# Designing a nanobody against SpoVG

The target is the bacterial putative septation protein SpoVG.

Target sequence: MLNITDVRIRKLSPEGKLKAIASVTLSNVFVVHDIKVVEGQKGLFVAMPSRKTSEGHYRDIAHPITSDFRQLISQVVLDAYQQAMVEEQVSA

Starting nanobody, numbered sequentially along the chain: QLQLVESGGGLVQAGGSLRLSCTASGSTGVAGWFRQGPGKEREFVAYIGAYLLRTYYADSVKGRFTISRDNAKNTLYLQMNSLKSEDTAVYYCAAPPSLLSREFVWGKGTRVTVSS

Here is the predicted structure of the unmutated complex.
């Protein structure tokens, strides 16, 4: 069973639509970089790392293939984002 | 709407220990403790995440205080050891009500008095 064992906020940019860049460690053996916290019209969402193709489209480099794991990654990353925002408030 | 209720405050001698609890009316994301001593502004004590339970402490309490949570009970704890007179304060439980909120919902507070 694949577990999320660490989440790190690598960059925090609260003033734009790209709110944060995060890394997620899976089962202490694999890391996914460039996971993004983005403000959309329906609130915050978590985007997987992607690459721009020669035709100008974006395609994910890595992504969950089950909806349950996609929800878990999203919840864990957004929890880490909220904690980072609180830490900024209390340490300033 | 989110409601937070603290308990466990009291009078304790310096060097002693006390455990505070905070019960939430529903699930929370990140949550934490603040305190306000006599004549002082409210200050941060500790915060804890909801999933990986990652903790963050003010320097003044590191090594002496431990924050924890029980998500099944919607309850947040603060274990306070090696108490000092400067820890005398009203202790408040706090949590943002949503992911986008920069405001906290606050409890009513519980009073801790550390006597020398």
């Amino acid at each position: 069973m694949l577990n999320i064992t660490d989440v790190r906020i690598r960059k925090l940019s609260p003033e734009g639509k790209l709110k944060a860049i995060a890394s997620v460690t899976l089962s202490n053996v694999f890391v996914v970089h460039d996971i993004k916290v983005v403000e959309g019209q329906k609130g915050l969402f978590v985007a997987m790392p992607s690459r721009k193709t020669s035709e100008g489209h974006y395609r994910d480099i890595a992504h969950p293939i089950t909806s349950d794991f996609r929800q878990l990654i999203s919840q864990v990353v957004l929890d880490a984002y909220q904690q980072a925002m609180v830490e900024e408030q209390v340490s300033a | 709407q989110l409601q937070l209720v603290e308990s466990g405050g009291g009078l304790v001698q310096a060097g002693g220990s006390l455990r505070l609890s905070c019960t939430a009316s529903g699930s929370t994301g990140v949550a934490g403790w603040f305190r306000q001593g006599p004549g002082k502004e409210r200050e941060f004590v500790a915060y804890i995440g909801a999933y990986l339970l990652r903790t963050y402490y003010a320097d003044s309490v590191k090594g002496r205080f431990t924050i924890s949570r029980d998500n099944a009970k919607n309850t947040l704890y603060l274990q306070m050891n090696s108490l000092k007179s400067e820890d005398t304060a009203v202790y408040y439980c706090a949590a943002p009500p949503s992911l986008l909120s920069r405001e906290f919902v606050w409890g009513k507070g519980t009073r801790v008095t550390v006597s020398s």

None of these binders has been made or tested; all structures and outcomes are computed predictions.

1. Before Leu99Asn and Arg102Thr go on the order sheet, are they predicted to hurt binding? Yes, badly. In the starting design, binder Leu99 rests against Leu78 and Gln82 of a target helix, and binder Arg102 makes a backbone hydrogen bond to target Gln89. The variant cannot be placed reliably on the target. Putting a polar amide against a hydrophobic surface may be costly, but the two mutations cannot be judged separately. The starting design remains the template, the best design so far, on which each step builds.

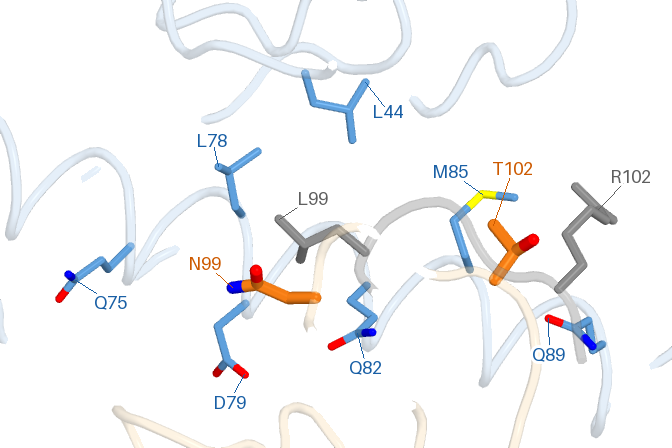
Leu99Asn and Arg102Thr are laid onto the earlier pose near target Leu78, Gln82 and Gln89, with old side chains gray, new ones orange and target residues blue. In every panel, a dashed line is a polar contact in that particular model; only those that persist from model to model count as bonds in the text.

2. Weaker or stronger: the binder with Leu99Phe? Neither, in the prediction. The ring meets the same target residues as leucine, Leu78 and Gln82, so this site seems to accept a larger hydrophobic group without rewarding it. The template keeps Leu99.

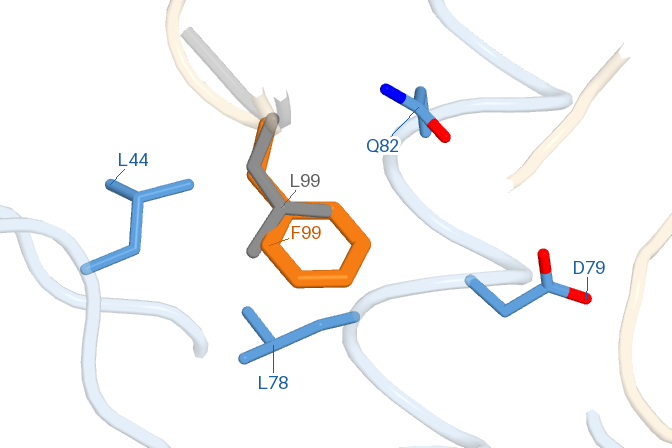
Leu99Phe is shown with target Leu44, Leu78, Asp79 and Gln82.

3. Is it fair to say that the variant with Val30Leu and Ser98Gly outperforms the template? No, its predicted binding is far worse. Binder Val30 makes a backbone hydrogen bond to target Gln82 and lies against Gln82, Gln83 and Val86. Leucine bonds to target Asp79 instead and leaves Val86, while binder Phe34 loses target Val90. Binder Gly98 keeps serine's backbone bond to target Gln82. The longer leucine may displace the binder along the helix, though glycine's flexibility could also contribute.

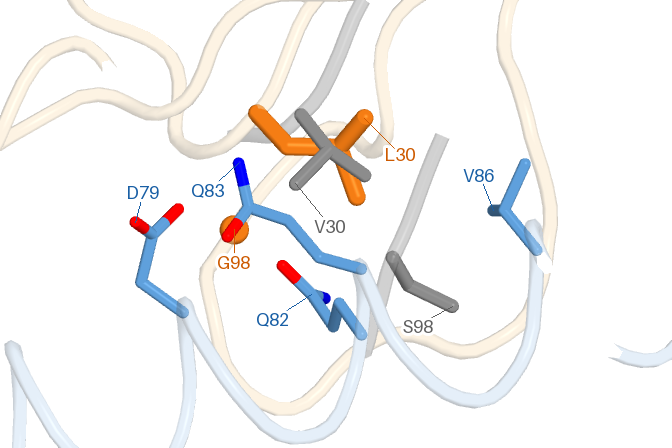
Val30Leu and Ser98Gly are shown with target Asp79, Gln82, Gln83 and Val86.

4. Does Tyr51Asn improve binding? No, it makes predicted binding much worse. Binder Tyr51 spreads over target Gln75, Val76 and Asp79. Asparagine keeps the backbone hydrogen bond to Asp79 but packs only against Gln75. Binder Leu52 and Pro96 also lose touch with target Asp6 and Gln82, respectively. A short, polar side chain probably covers too little of this patch.

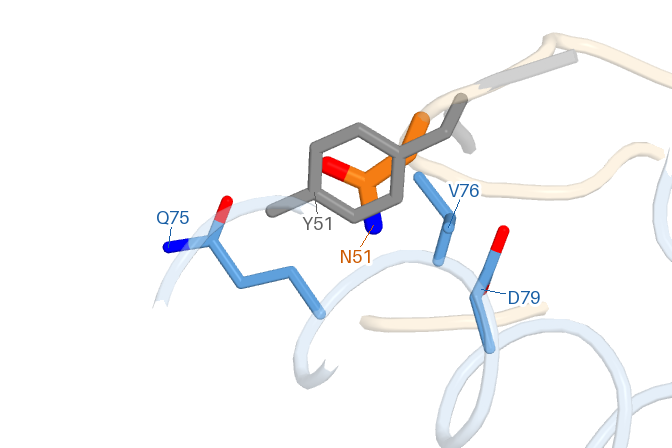
Tyr51Asn is shown with target Gln75, Val76 and Asp79.

5. Does the Tyr51His variant retain, exceed or fall short of the template's binding? It is predicted to retain it. Histidine gives up packing against target Asp79 but keeps the backbone bond to it and, unlike asparagine, still spans target Gln75 and Val76. Some polarity seems acceptable when the side chain covers enough surface. The template keeps Tyr51.

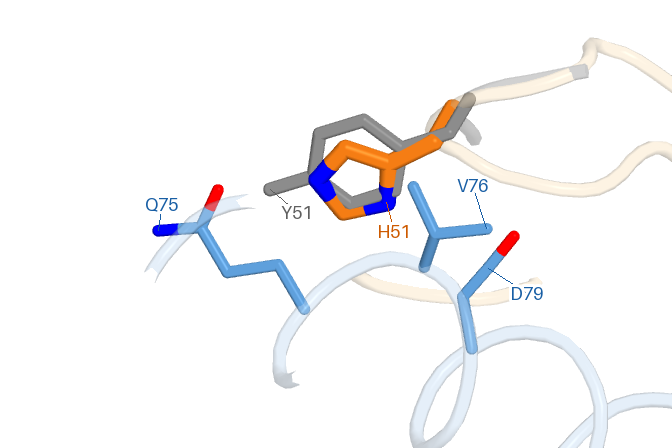
Tyr51His appears beside target Gln75, Val76 and Asp79.

6. Before ordering Tyr51Trp with Tyr56His, should we expect binding to suffer? No, the pair is essentially neutral in the model. Tryptophan keeps tyrosine's contacts and adds target Leu72, and binder His56 settles against target Glu87, which Tyr56 only grazes. However, binder Leu52 loses target Val7, and binder Arg54 loses a backbone bond to target Gln83. Gains and losses may cancel, and neither mutation is kept.

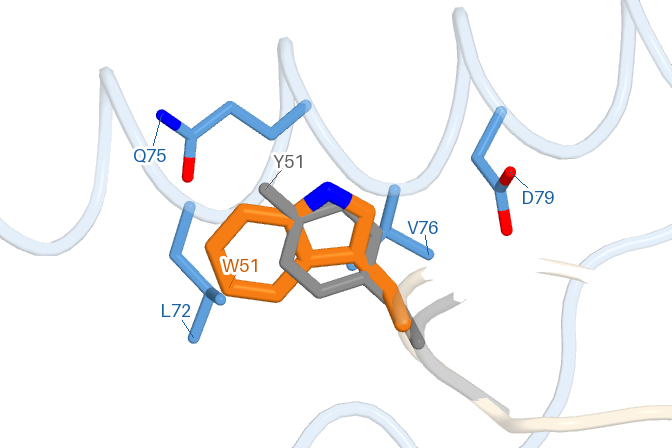
Tyr51Trp is shown with target Leu72, Gln75, Val76 and Asp79.

7. Weaker or stronger: the binder with Tyr51Ile and Glu103Asp? Stronger, by prediction, and both mutations enter the template. Isoleucine keeps tyrosine's packing against target Gln75, Val76 and Asp79, along with the backbone bond. Binder Arg54 takes over from Leu52 in packing against target Val7, while binder residue 103 has no lasting target contact in either form. A compact hydrophobic side chain may suit the helix surface, but the contacts neither explain the gain nor assign it to one mutation.

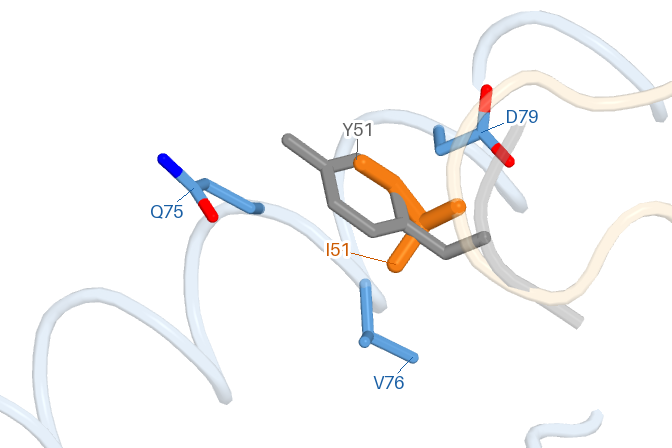
Tyr51Ile appears beside target Gln75, Val76 and Asp79.

8. Can we say that the Val30Pro variant outperforms the template? No, it is predicted to do far worse. Binder residue 30 loses its backbone hydrogen bond to target Gln82, and its packing moves from Gln82 and Gln83 to Asp79 and Gln82. Binder Phe34 and Arg102 let go of target Val90 and Gln89, respectively. Proline lacks an amide hydrogen and restricts the backbone, and either property could upset this close approach.

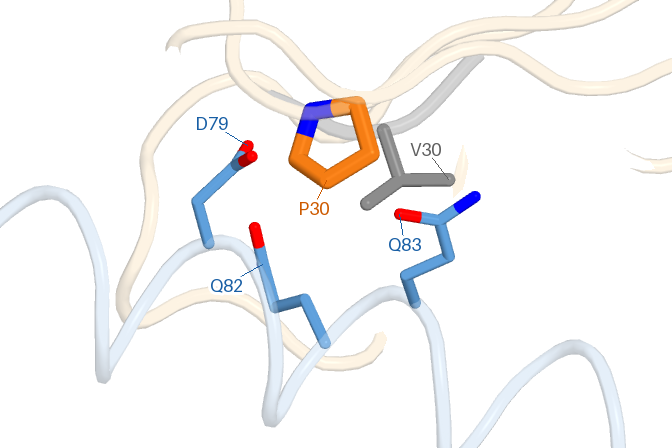
Val30Pro is shown with target Asp79, Gln82 and Gln83.

9. Does Gly29Pro improve binding? No, modelled binding is far worse. Binder Gly29 only brushes target Asp79 and Gln82, yet with proline there, no dependable pose emerges. The loop may need a conformation or a clearance that glycine allows, though the contacts cannot establish this.

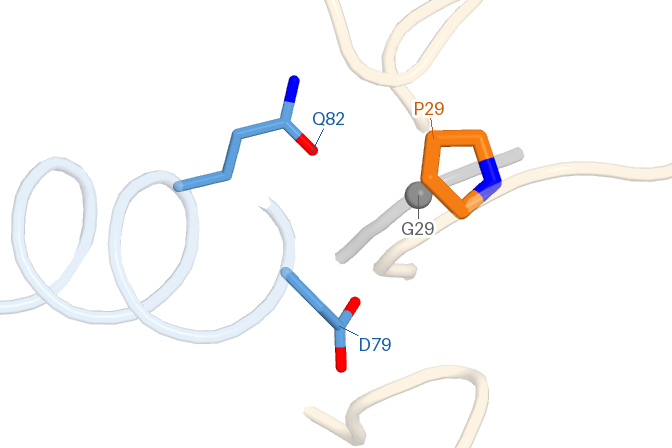
Gly29Pro is shown with target Asp79 and Gln82.

10. Does the Val30Met variant match, exceed or fall short of the template? Its predicted binding falls short. Methionine keeps the backbone bond to target Gln82 and the packing against Gln82 and Gln83, and also reaches Val86. Elsewhere, binder Phe34, Arg54 and Tyr56 lose their packing against target Val90, Val7 and Glu87, respectively. Despite new contacts around target Asp79, bulk here appears to disturb the wider fit.

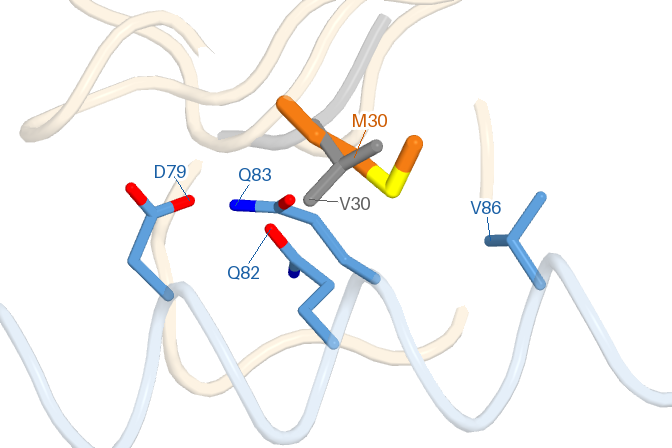
Val30Met appears beside target Asp79, Gln82, Gln83 and Val86.

11. Before Arg102Lys goes on the order sheet, is it expected to hurt? Yes, predicted binding suffers. In the current template, binder Arg102 forms a salt bridge with target Glu15 and a backbone hydrogen bond to target Gln89. Lysine keeps only the backbone bond. The charge is unchanged, so arginine's longer reach and broad guanidinium group probably matter. Arg102 stays.

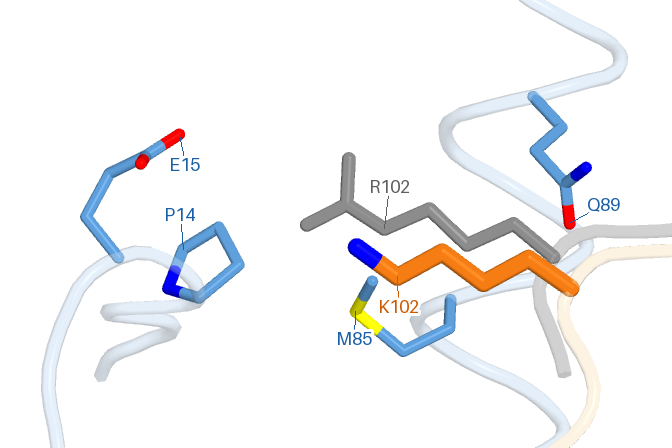
Arg102Lys is shown with target Pro14, Glu15, Met85 and Gln89.

12. Weaker or stronger: the binder with Ile51Asn and Ser98His? Much weaker, as computed. Both positions keep their backbone bonds, to target Asp79 and Gln82 respectively, but asparagine packs only against target Val76, giving up Gln75 and Asp79. Binder Pro96 also loses target Gln82. The resemblance to step 4 suggests that asparagine again covers too little, although histidine may share the blame.

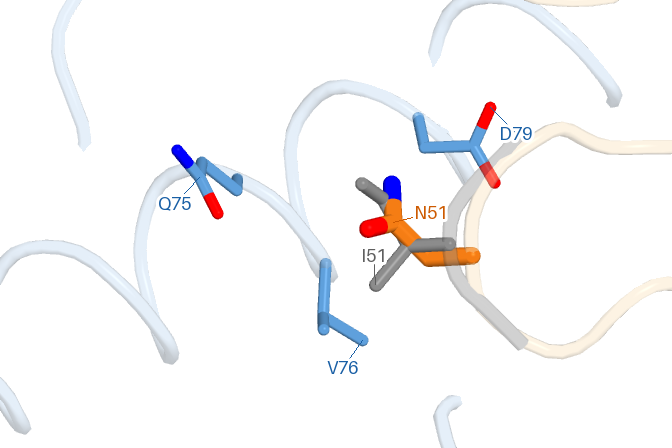
Ile51Asn is shown with target Gln75, Val76 and Asp79.

13. Is it fair to say that the Pro96Phe variant outperforms the template? Yes, it is predicted to bind better, and it becomes the template. Binder Pro96 touches only target Gln82, whereas phenylalanine also reaches Val86. Binder Leu99 trades packing against target Gln82 for a backbone bond to it, and picks up target Gln75 and Asp79. Covering a hydrophobic valine with an aromatic ring plausibly helps outweigh the loss of binder Arg102's bond to target Gln89.

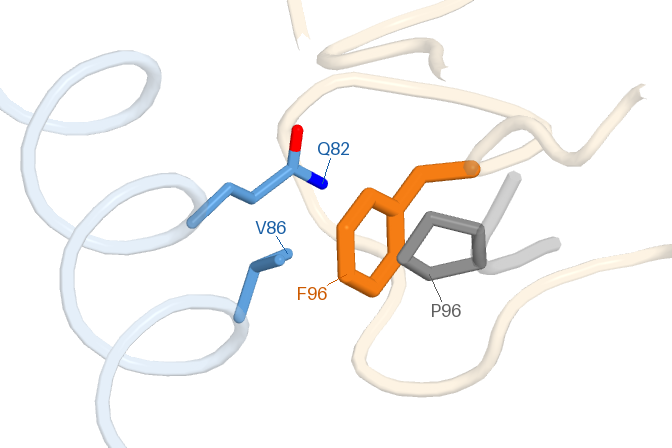
Pro96Phe appears beside target Gln82 and Val86.

14. Does Leu99Phe improve binding on this template? No, the prediction is roughly neutral. Both side chains lie against target Gln75, Leu78 and Asp79, with the backbone bonded to Gln82. Elsewhere, binder Leu52 swaps target Val76 for Asp6, and binder Phe34 and Leu100 lose some packing. As in step 2, the ring finds no new partner, and Leu99 stays.

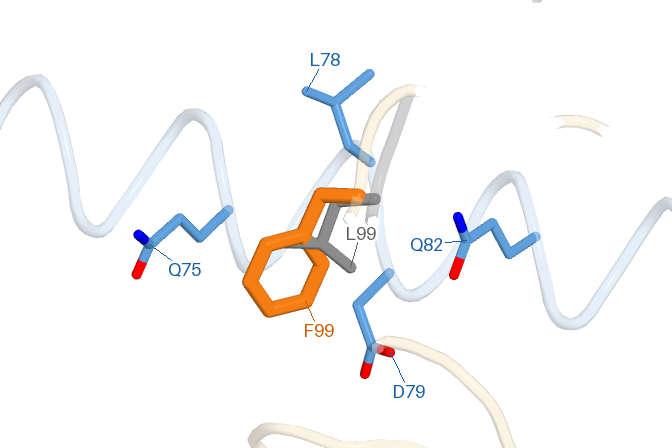
Leu99Phe is shown with target Gln75, Leu78, Asp79 and Gln82.

15. Does the Val30Gly variant retain, exceed or fall short of the template's binding? It exceeds it in the prediction, and Gly30 is carried forward. Glycine gives up valine's packing against target Gln82 and Gln83 but preserves the backbone bond to Gln82. Binder Leu52 gains a backbone bond to target Asp79 and binder Tyr56 reaches target Val90, although binder Tyr47 and Ile51 lose target Glu87 and Val76, respectively. Given the results with leucine, proline and methionine, this position seems to favor a small residue that lets the backbone settle against the helix.

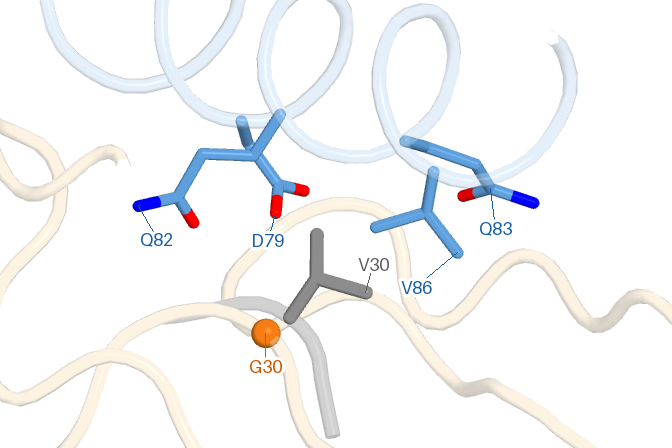
Val30Gly is shown with target Asp79, Gln82, Gln83 and Val86.

16. Before ordering Tyr56Trp, should we expect it to hurt binding? No, it is predicted to be essentially neutral. Binder Tyr56 already rests against target Glu87 and Val90, and tryptophan adds Val86. That valine is also covered by binder Tyr47, Phe96 and Phe104, so another ring may have little to offer. The template keeps Tyr56.

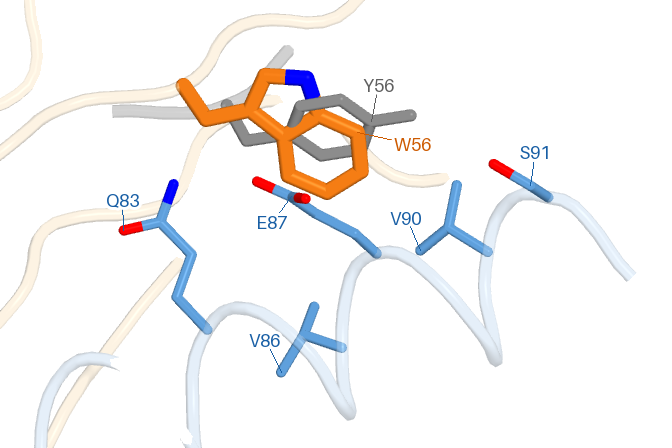
Tyr56Trp appears beside target Val86, Glu87 and Val90.

The best design overall comes from step 15. It carries Val30Gly, Tyr51Ile, Pro96Phe and Glu103Asp, has a confidently modelled interface, and is predicted to bind far better than the starting nanobody.

Final sequence: QLQLVESGGGLVQAGGSLRLSCTASGSTGGAGWFRQGPGKEREFVAYIGAILLRTYYADSVKGRFTISRDNAKNTLYLQMNSLKSEDTAVYYCAAFPSLLSRDFVWGKGTRVTVSS

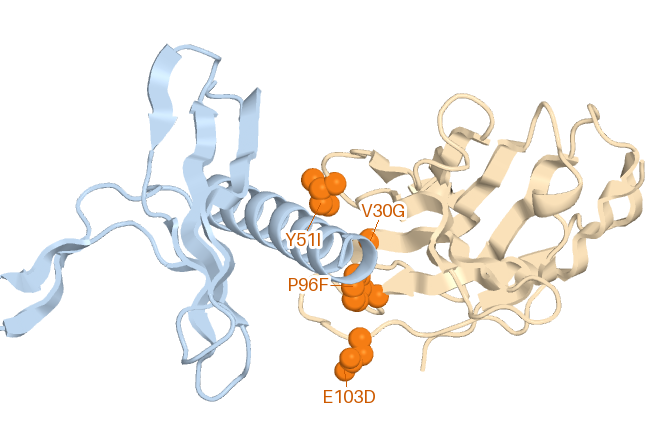
The final complex shows the target in pale blue and the binder in pale orange, with side chains that differ from the start as orange spheres.

The predictions favor a binder that follows the helical target surface from Gln75 to Val90. Backbone hydrogen bonds run from binder positions 50 to 52 to target Asp79, and from binder positions 30, 98, 99 and 101 to target Gln82. Aromatic binder residues 34, 44, 47, 56, 96 and 104 cover target Val86 and Val90. In the final model, binder Arg54 and Arg102 add salt bridges to target Asp6 and Glu39, respectively.

On the binder, the predictions favor glycine at 29 and 30, phenylalanine at 96, leucine or phenylalanine at 99, and arginine at 102. Position 51 needs enough surface to cover the helix: aromatic rings serve, and isoleucine, paired with Asp103, does best. They disfavor proline at 29 or 30, longer side chains at 30, asparagine at 51 and lysine at 102.